Q: The target is the AsnC/Lrp ligand binding domain-containing transcription regulator from unclassified Theionarchaea.

Target sequence: MHYELIAQCDPTERQHVIQEIEMSGGIIRDILEDQDKLLLFIEYNEYTQKKVHLLETLNNLVAQLGDAFTFPVPTA

Starting binder: MSLERRLERIRRAFEEVVREFGAKIEVEEDEPDLEDLEGLPPNRNYMFMRRVDENTVNMVVYFNGVPRLFPVKMRESADDYRRFFRRILRRLRQ

Computed backbone of the complex, before any changes:
Amino acid sequence: MHYELIAQCDPTERQHVIQEIEMSGGIIRDILEDQDKLLLFIEYNEYTQKKVHLLETLNNLVAQLGDAFTFPVPTA
Amino acid sequence: MSLERRLERIRRAFEEVVREFGAKIEVEEDEPDLEDLEGLPPNRNYMFMRRVDENTVNMVVYFNGVPRLFPVKMRESADDYRRFFRRILRRLRQ
């Protein structure tokens, strides 16, 4: 299934988050400002994205950054 | 405030913004199974929510054939939810 995930991050973490997502093969389609957060529109394709790489990266970012980074879990 | 009242506040805020934008997005009560999504009319837009934890709801918005998933964190007022949803919907309508 083809999704667009919308993650939120603090502006101070912008470069780190972008780098990690893109290194894992994720594609960021857009970045919008919402108050004191950035909204990252991330392309997710269940058939082309290996389950391990992008989701693992997103989960690691959440664990590393806490409240500074949030993304939706596709199944949970 | 109870979780159920928060869900209603979020739903109502989303419905108000949908109405402001003149968008045709059907607000569903239950999240369908993925297999059931393939049976939905492809030319219709949907929204449903799933609770993740005490402070976060995941929202799924099907718009123009593409599902968008995003967390909705707890906010203090209905205005805060509406401001967030306006940003999302404005982007989706581009």

A: The structures and binding outcomes that follow are all predictions, with no experimental measurements behind them.

Q: What would you expect from F84L in the binder?

A: Probably stronger binding, so this design becomes the baseline, the best so far, on which further mutations build. In helix 3, leucine keeps the phenylalanine's contact with target L39, and binder R87 now reaches L39 too. The smaller side chain may make room for it. The gain comes despite binder K73 losing target T70 and binder R75 losing its salt bridge with target D34.

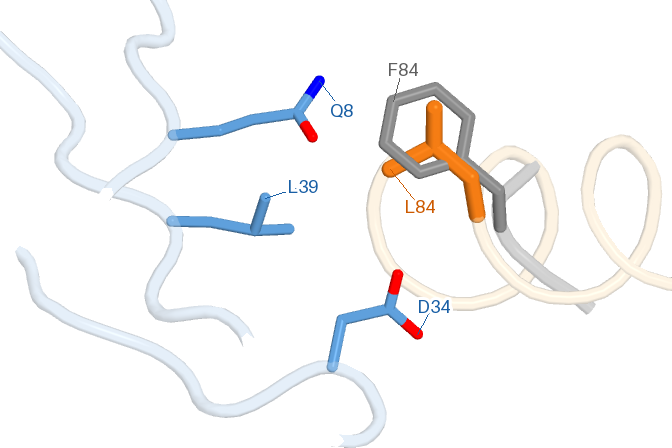
F84L near target Q8, D34 and L39, with the old side chain in gray, the new one in orange and target residues in blue. Here and below, any dashes link polar atoms that lie close in one sampled model; the text follows the consensus of the predictions, so the two can differ.

Q: What do F70D and R87Q together do to affinity?

A: They are predicted to lower it, so neither is kept. F70, in binder strand 3, rests on target I6, while R87, in helix 3, lies against target L32 and L39 and hydrogen-bonds to the E33 backbone. Neither replacement holds a stable contact, and the binder docks differently. Aspartate is a poor partner for isoleucine and glutamine lacks arginine's reach, so either could be responsible.

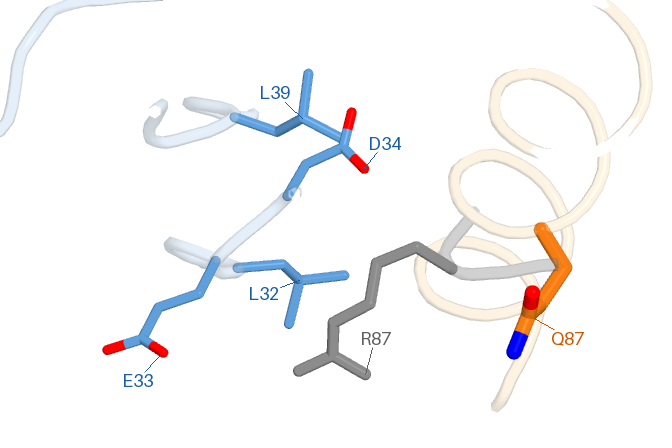
R87Q with target L32, E33, D34 and L39.

Q: What is the expected effect of R91W?

A: Binding is expected to diminish greatly. R91, in helix 3, forms salt bridges with target E4 and D30 and leans against L32 and F41. With tryptophan there is no reliable model of the complex. A rigid, neutral ring probably cannot replace a flexible chain that covers hydrophobic residues and ends in a positive charge.

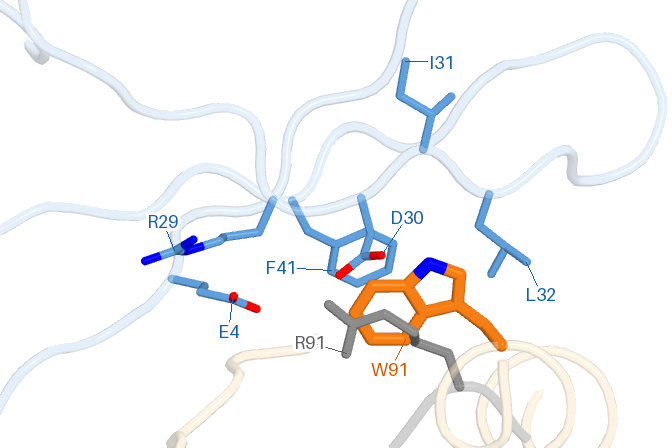
R91W among target E4, D30, L32 and F41.

Q: Say we put L69E and F70W into the binder. Gain, loss or no real change?

A: A predicted gain, and both join the baseline. In strand 3, E69 keeps the backbone hydrogen bonds to target E4 and I6 and the contact with P72, but gives up leucine's packing against Y3 and L5. W70 stays on target I6, and binder V52 picks up target T75. The larger ring may cover I6 better, though the paired mutations cannot be credited separately.

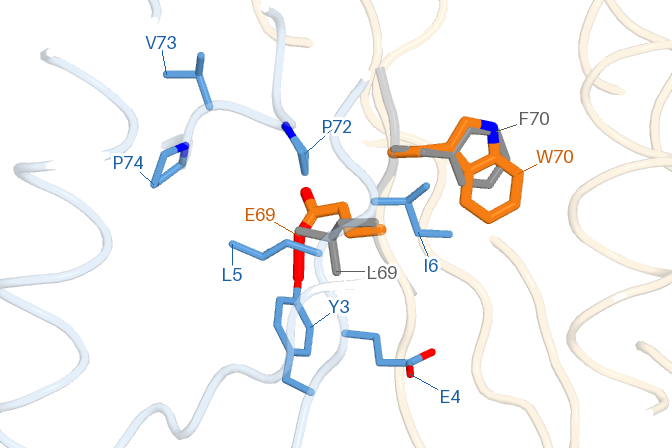
L69E and F70W beside target Y3, E4, L5, I6 and P72.

Q: Does N58L weaken binding?

A: Yes, severely, according to the prediction. N58, in binder strand 2, sits against target P72 and hydrogen-bonds to the backbone of V73. Leucine is similar in size, but its side chain cannot make that bond, which may be why no dependable binding arrangement emerges.

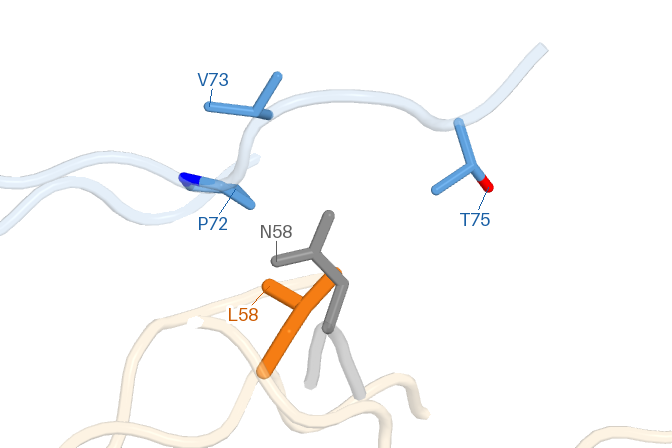
N58L next to target P72, V73 and T75.

Q: Do E69V and I88L together weaken or strengthen binding?

A: They weaken predicted binding sharply, leaving the binder's placement uncertain. In the baseline, E69 pairs with the target strand at E4 and I6, and I88 reaches from helix 3 onto target I6. Valine generally suits strands, while leucine branches at a different point from isoleucine and might fit poorly. This design alone cannot tell their effects apart.

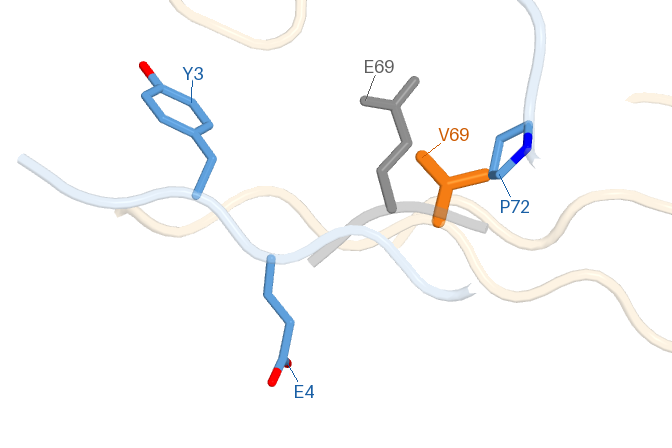
E69V near target Y3, E4 and P72.

Q: What would you expect with R68H?

A: Likely stronger binding, and H68 enters the baseline. The arginine in strand 3 makes a salt bridge with target E4 and also touches I6. Histidine gives up I6 but stays against E4, now through a hydrogen bond. Binder R91 already supplies a positive charge to E4, so a compact polar partner may suit this spot better, though the contacts alone do not establish why.

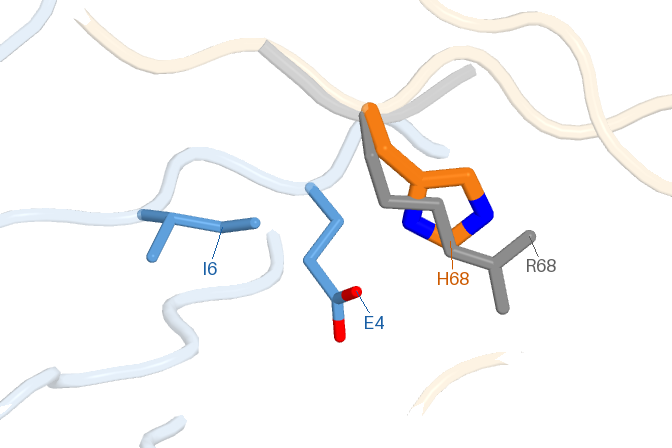
R68H with target E4 and I6.

Q: What does Q94F do to affinity?

A: It lowers predicted affinity, and glutamine stays. Q94, the binder's last residue, only grazes target D30, and phenylalanine finds no lasting contact. An exposed hydrophobic ring near an acidic residue is plausibly unfavorable, but such a marginal contact explains little.

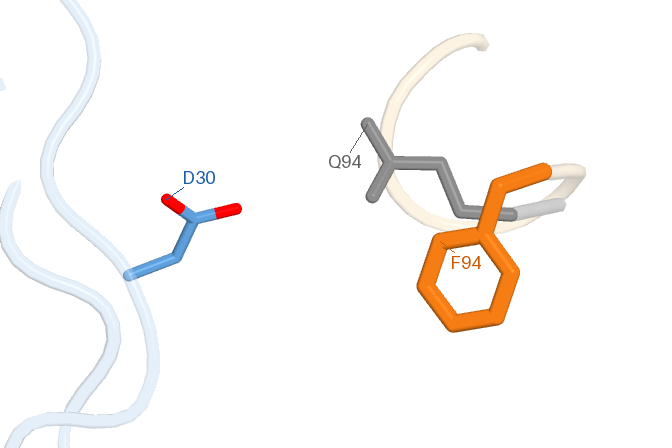
Q94F near target D30.

Q: What effect is expected from D53S with E69L?

A: Essentially none is expected, so the baseline keeps D53 and E69. Position 53, in strand 1, has no consistent target contact either way. L69 regains target Y3 while keeping P72 and the backbone bonds, and binder P71 gains a backbone hydrogen bond to target Q8. Unless the mutations offset each other, position 69 accepts either side chain, hinting that W70 drove the earlier gain.

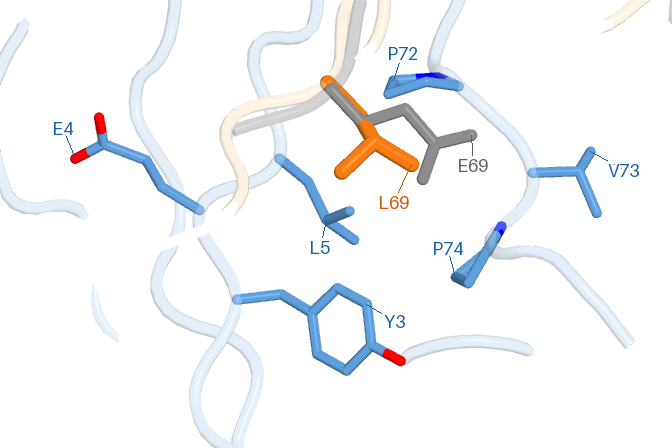
E69L beside target Y3, E4, L5 and P72.

Q: Say we introduce P71E. Gain, loss or no real change?

A: A predicted loss. P71, in binder strand 3, nestles against F71 and P72 in a target loop. Glutamate makes a backbone hydrogen bond to target Q8 but loses both of those neighbors. Proline's compact, nonpolar ring seems to be worth more here than that bond.

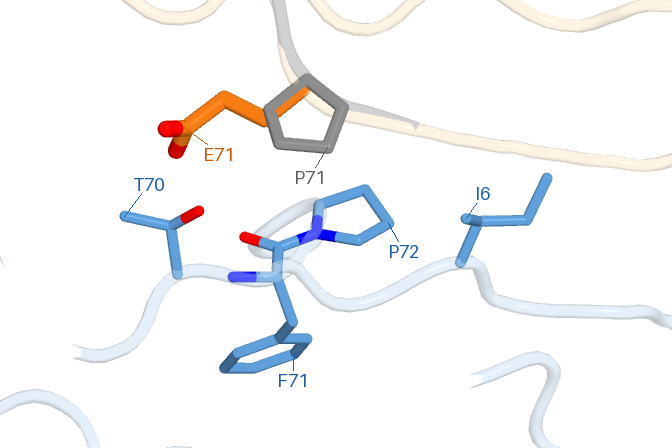
P71E near target T70, F71 and P72.

Q: Does E69P weaken binding?

A: Yes, the predicted drop is large, and no trustworthy complex forms in the model. Both glutamate and leucine at this position hydrogen-bond through their backbone to target E4 and I6. Proline has no amide hydrogen to donate and distorts strands, so it probably breaks the pairing between the proteins.

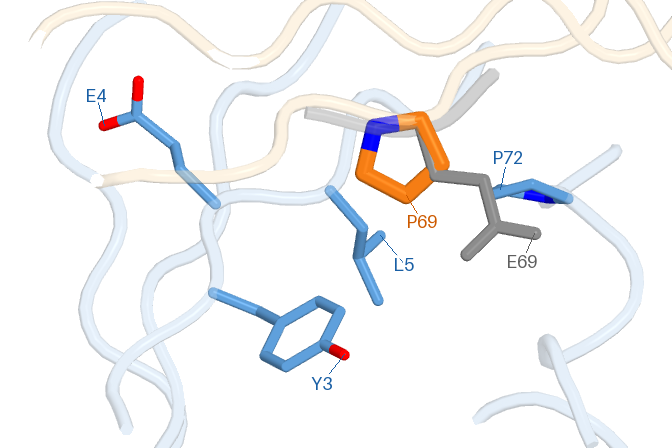
E69P alongside target Y3, E4, L5 and P72.

Q: Does H68G weaken or strengthen binding?

A: It is predicted to weaken it greatly, again without a credible docked structure. Glycine removes the side chain that lies against target E4 and hydrogen-bonds to it. It also makes the backbone more flexible, which may loosen strand 3 just where it meets the target.

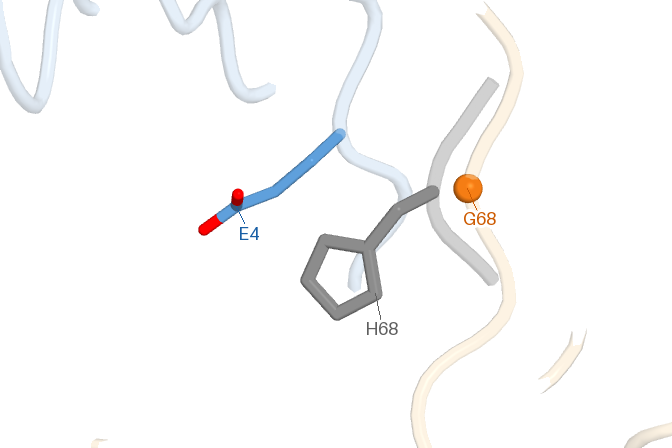
H68G facing target E4.

Q: What would you expect from V66I plus I88M?

A: Probably much weaker binding, with no well-defined complex. V66, in strand 3, only brushes target H2, whereas I88 sits on target I6. Swapping that branched side chain for flexible methionine is the likelier cause, given that the other design altering I88 also fared badly, but V66I could contribute.

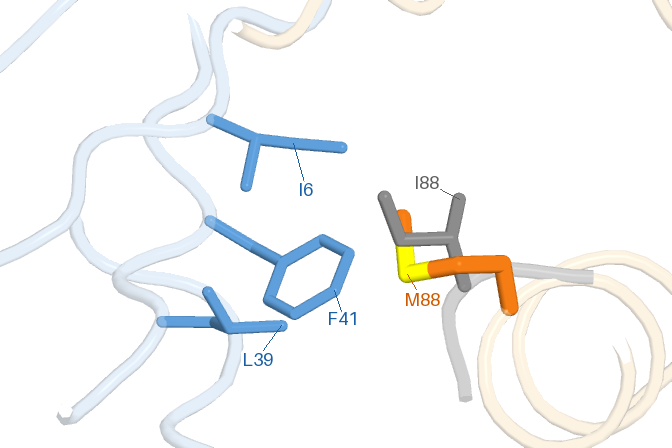
I88M among target I6, L39 and F41.

Q: What does R87E do to affinity?

A: It lowers it steeply in the prediction. Glutamate still touches target L32 but loses L39 and the hydrogen bond to the E33 backbone. Binder R91 also loses its salt bridge with target E4. The mutation removes a hydrogen-bond donor and brings negative charge toward target D30, E33 and D34, so repulsion probably adds to the damage.

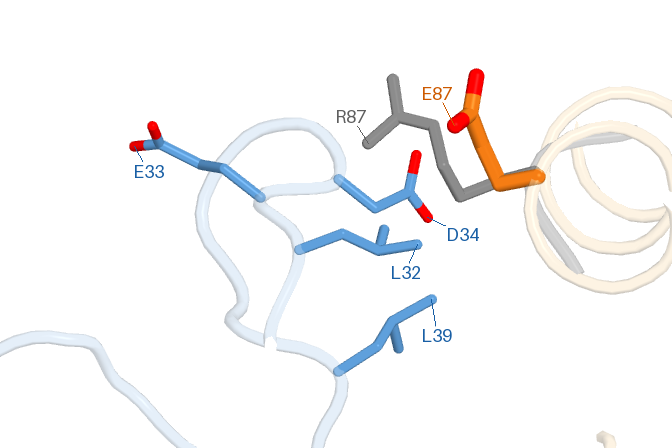
R87E near target L32, E33, D34 and L39.

Q: What is the expected effect of P67W with P71S?

A: Binding is expected to diminish, so both prolines stay. W67 retains target Y3 and the backbone bond to E4, adding contact with M1 and a backbone bond to H2. S71 trades packing against target F71 and P72 for a backbone bond to Q8. That resembles P71E and may outweigh the extra contacts of W67, though the effects are not separated.

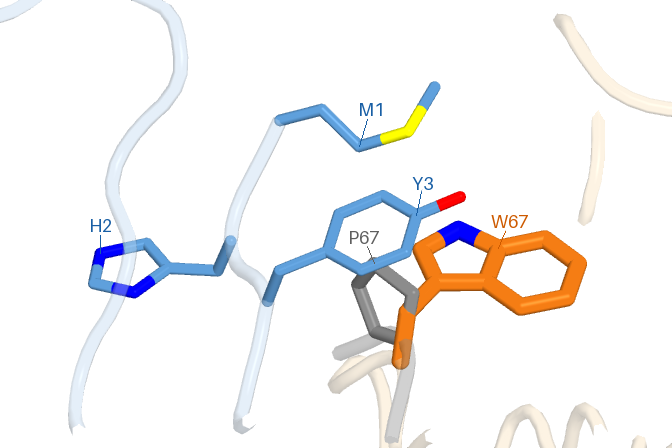
P67W beside target M1, H2 and Y3.

Q: Say we make V52Y. Gain, loss or no real change?

A: A loss is predicted. V52, in strand 1, rests against target T75. Tyrosine contacts target V73 instead, and binder P71 gains a backbone hydrogen bond to target Q8. The bulky ring may fit less well than valine against this end of the target chain.

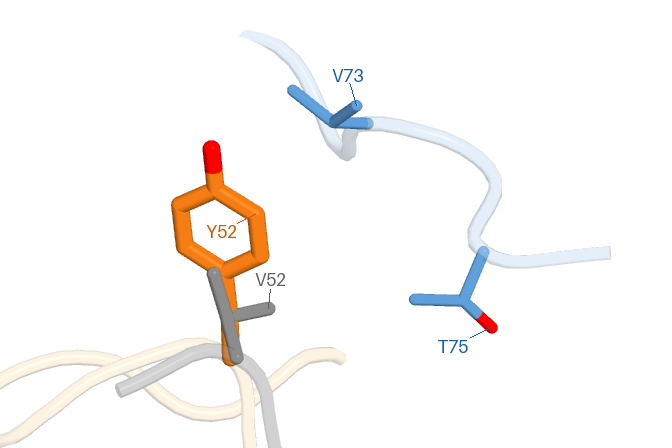
V52Y with target V73 and T75.

Q: Does I88L on its own weaken binding?

A: Yes, by a wide predicted margin. Leucine contacts target F41 in place of I6. Along the same helix, binder R83 loses its hydrogen bond to target Q35, L84 loses target L39, and R87 loses target L32. Isoleucine's shape apparently helps seat the whole helix, and this mutation could suffice to explain the earlier result with E69V.

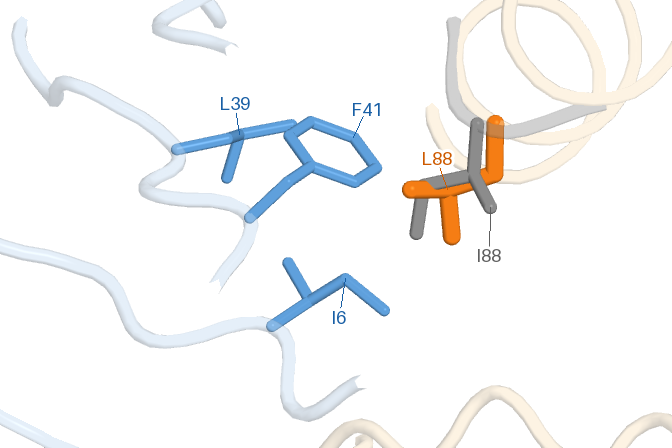
I88L among target I6, L39 and F41.

Q: Does R50K weaken or strengthen binding?

A: Neither; predicted binding holds about steady, and R50 stays. In strand 1, arginine and lysine both just skim target T75. Keeping the positive charge at such a peripheral position appears to disturb little.

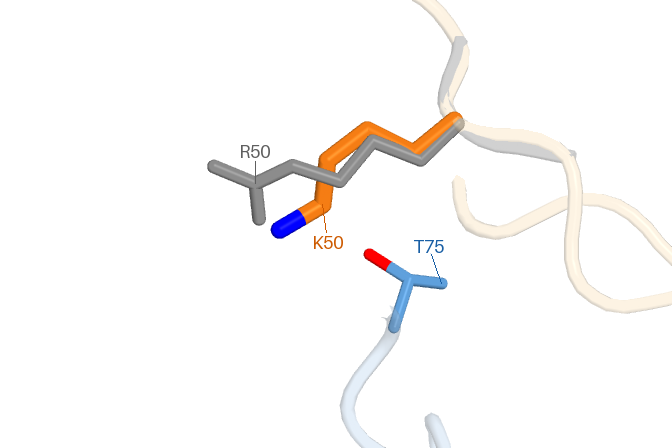
R50K near target T75.

Q: What would you expect from G65R with P71T?

A: Likely far weaker binding, with the binder docked differently. Position 65, in a loop, has no persistent target contact before or after. T71 loses proline's hold on target F71 and P72 and finds no replacement. That fits the other mutations at 71, but replacing a loop glycine could also strain the binder's fold.

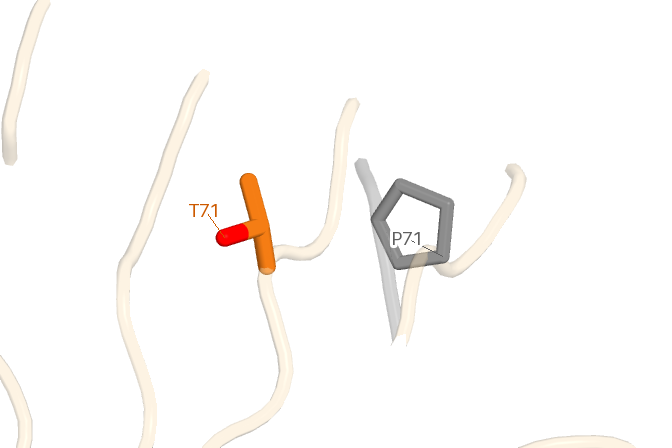
P71T, with the old binder laid onto the new pose and no target residue close enough to be drawn.

Q: Which design is best overall?

A: The baseline carrying R68H, L69E, F70W and F84L. It is predicted to bind far better than the starting binder, with a confidently modelled interface.

Final binder: MSLERRLERIRRAFEEVVREFGAKIEVEEDEPDLEDLEGLPPNRNYMFMRRVDENTVNMVVYFNGVPHEWPVKMRESADDYRRLFRRILRRLRQ

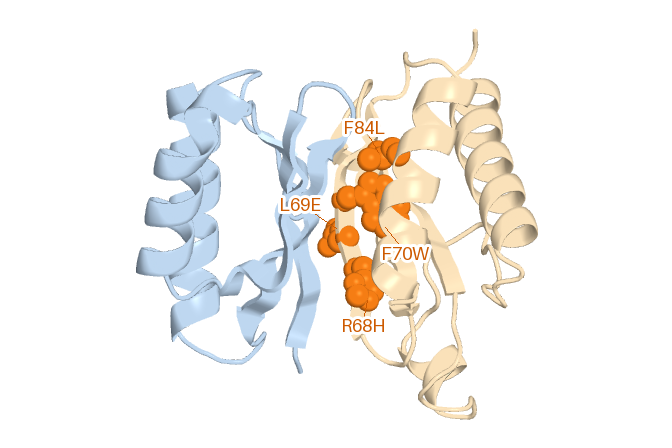
The whole final complex, with the target in pale blue, the binder in pale orange and side chains that differ from the start as orange spheres.

Q: What does this target want from a binder?

A: The predictions favor a strand that pairs with the target backbone at E4 and I6, through binder positions 67 and 69. Glutamate or leucine appears acceptable at 69, but proline does not. Histidine at 68 is preferred for target E4, and an aromatic residue at 70, tryptophan in the best design, covers target I6. Binder P71 fits against target F71 and P72, N58 supplies a hydrogen bond to the target V73 backbone, and compact V52 suits target T75.

In helix 3, they favor leucine at 84 against target L39 and specifically isoleucine at 88 against target I6. Arginines at 87 and 91 combine packing around target L32 with polar bonds, R87 to the target E33 backbone and R91 to target E4 and D30.

They argue against glycine at 68, leucine at 58 or 88, negative charge at 87, bulky aromatics at 52, 91 or 94, and replacing P71. Extra contacts or similar chemistry do not guarantee better predicted binding, because side-chain shape and specific hydrogen bonds appear to matter as much.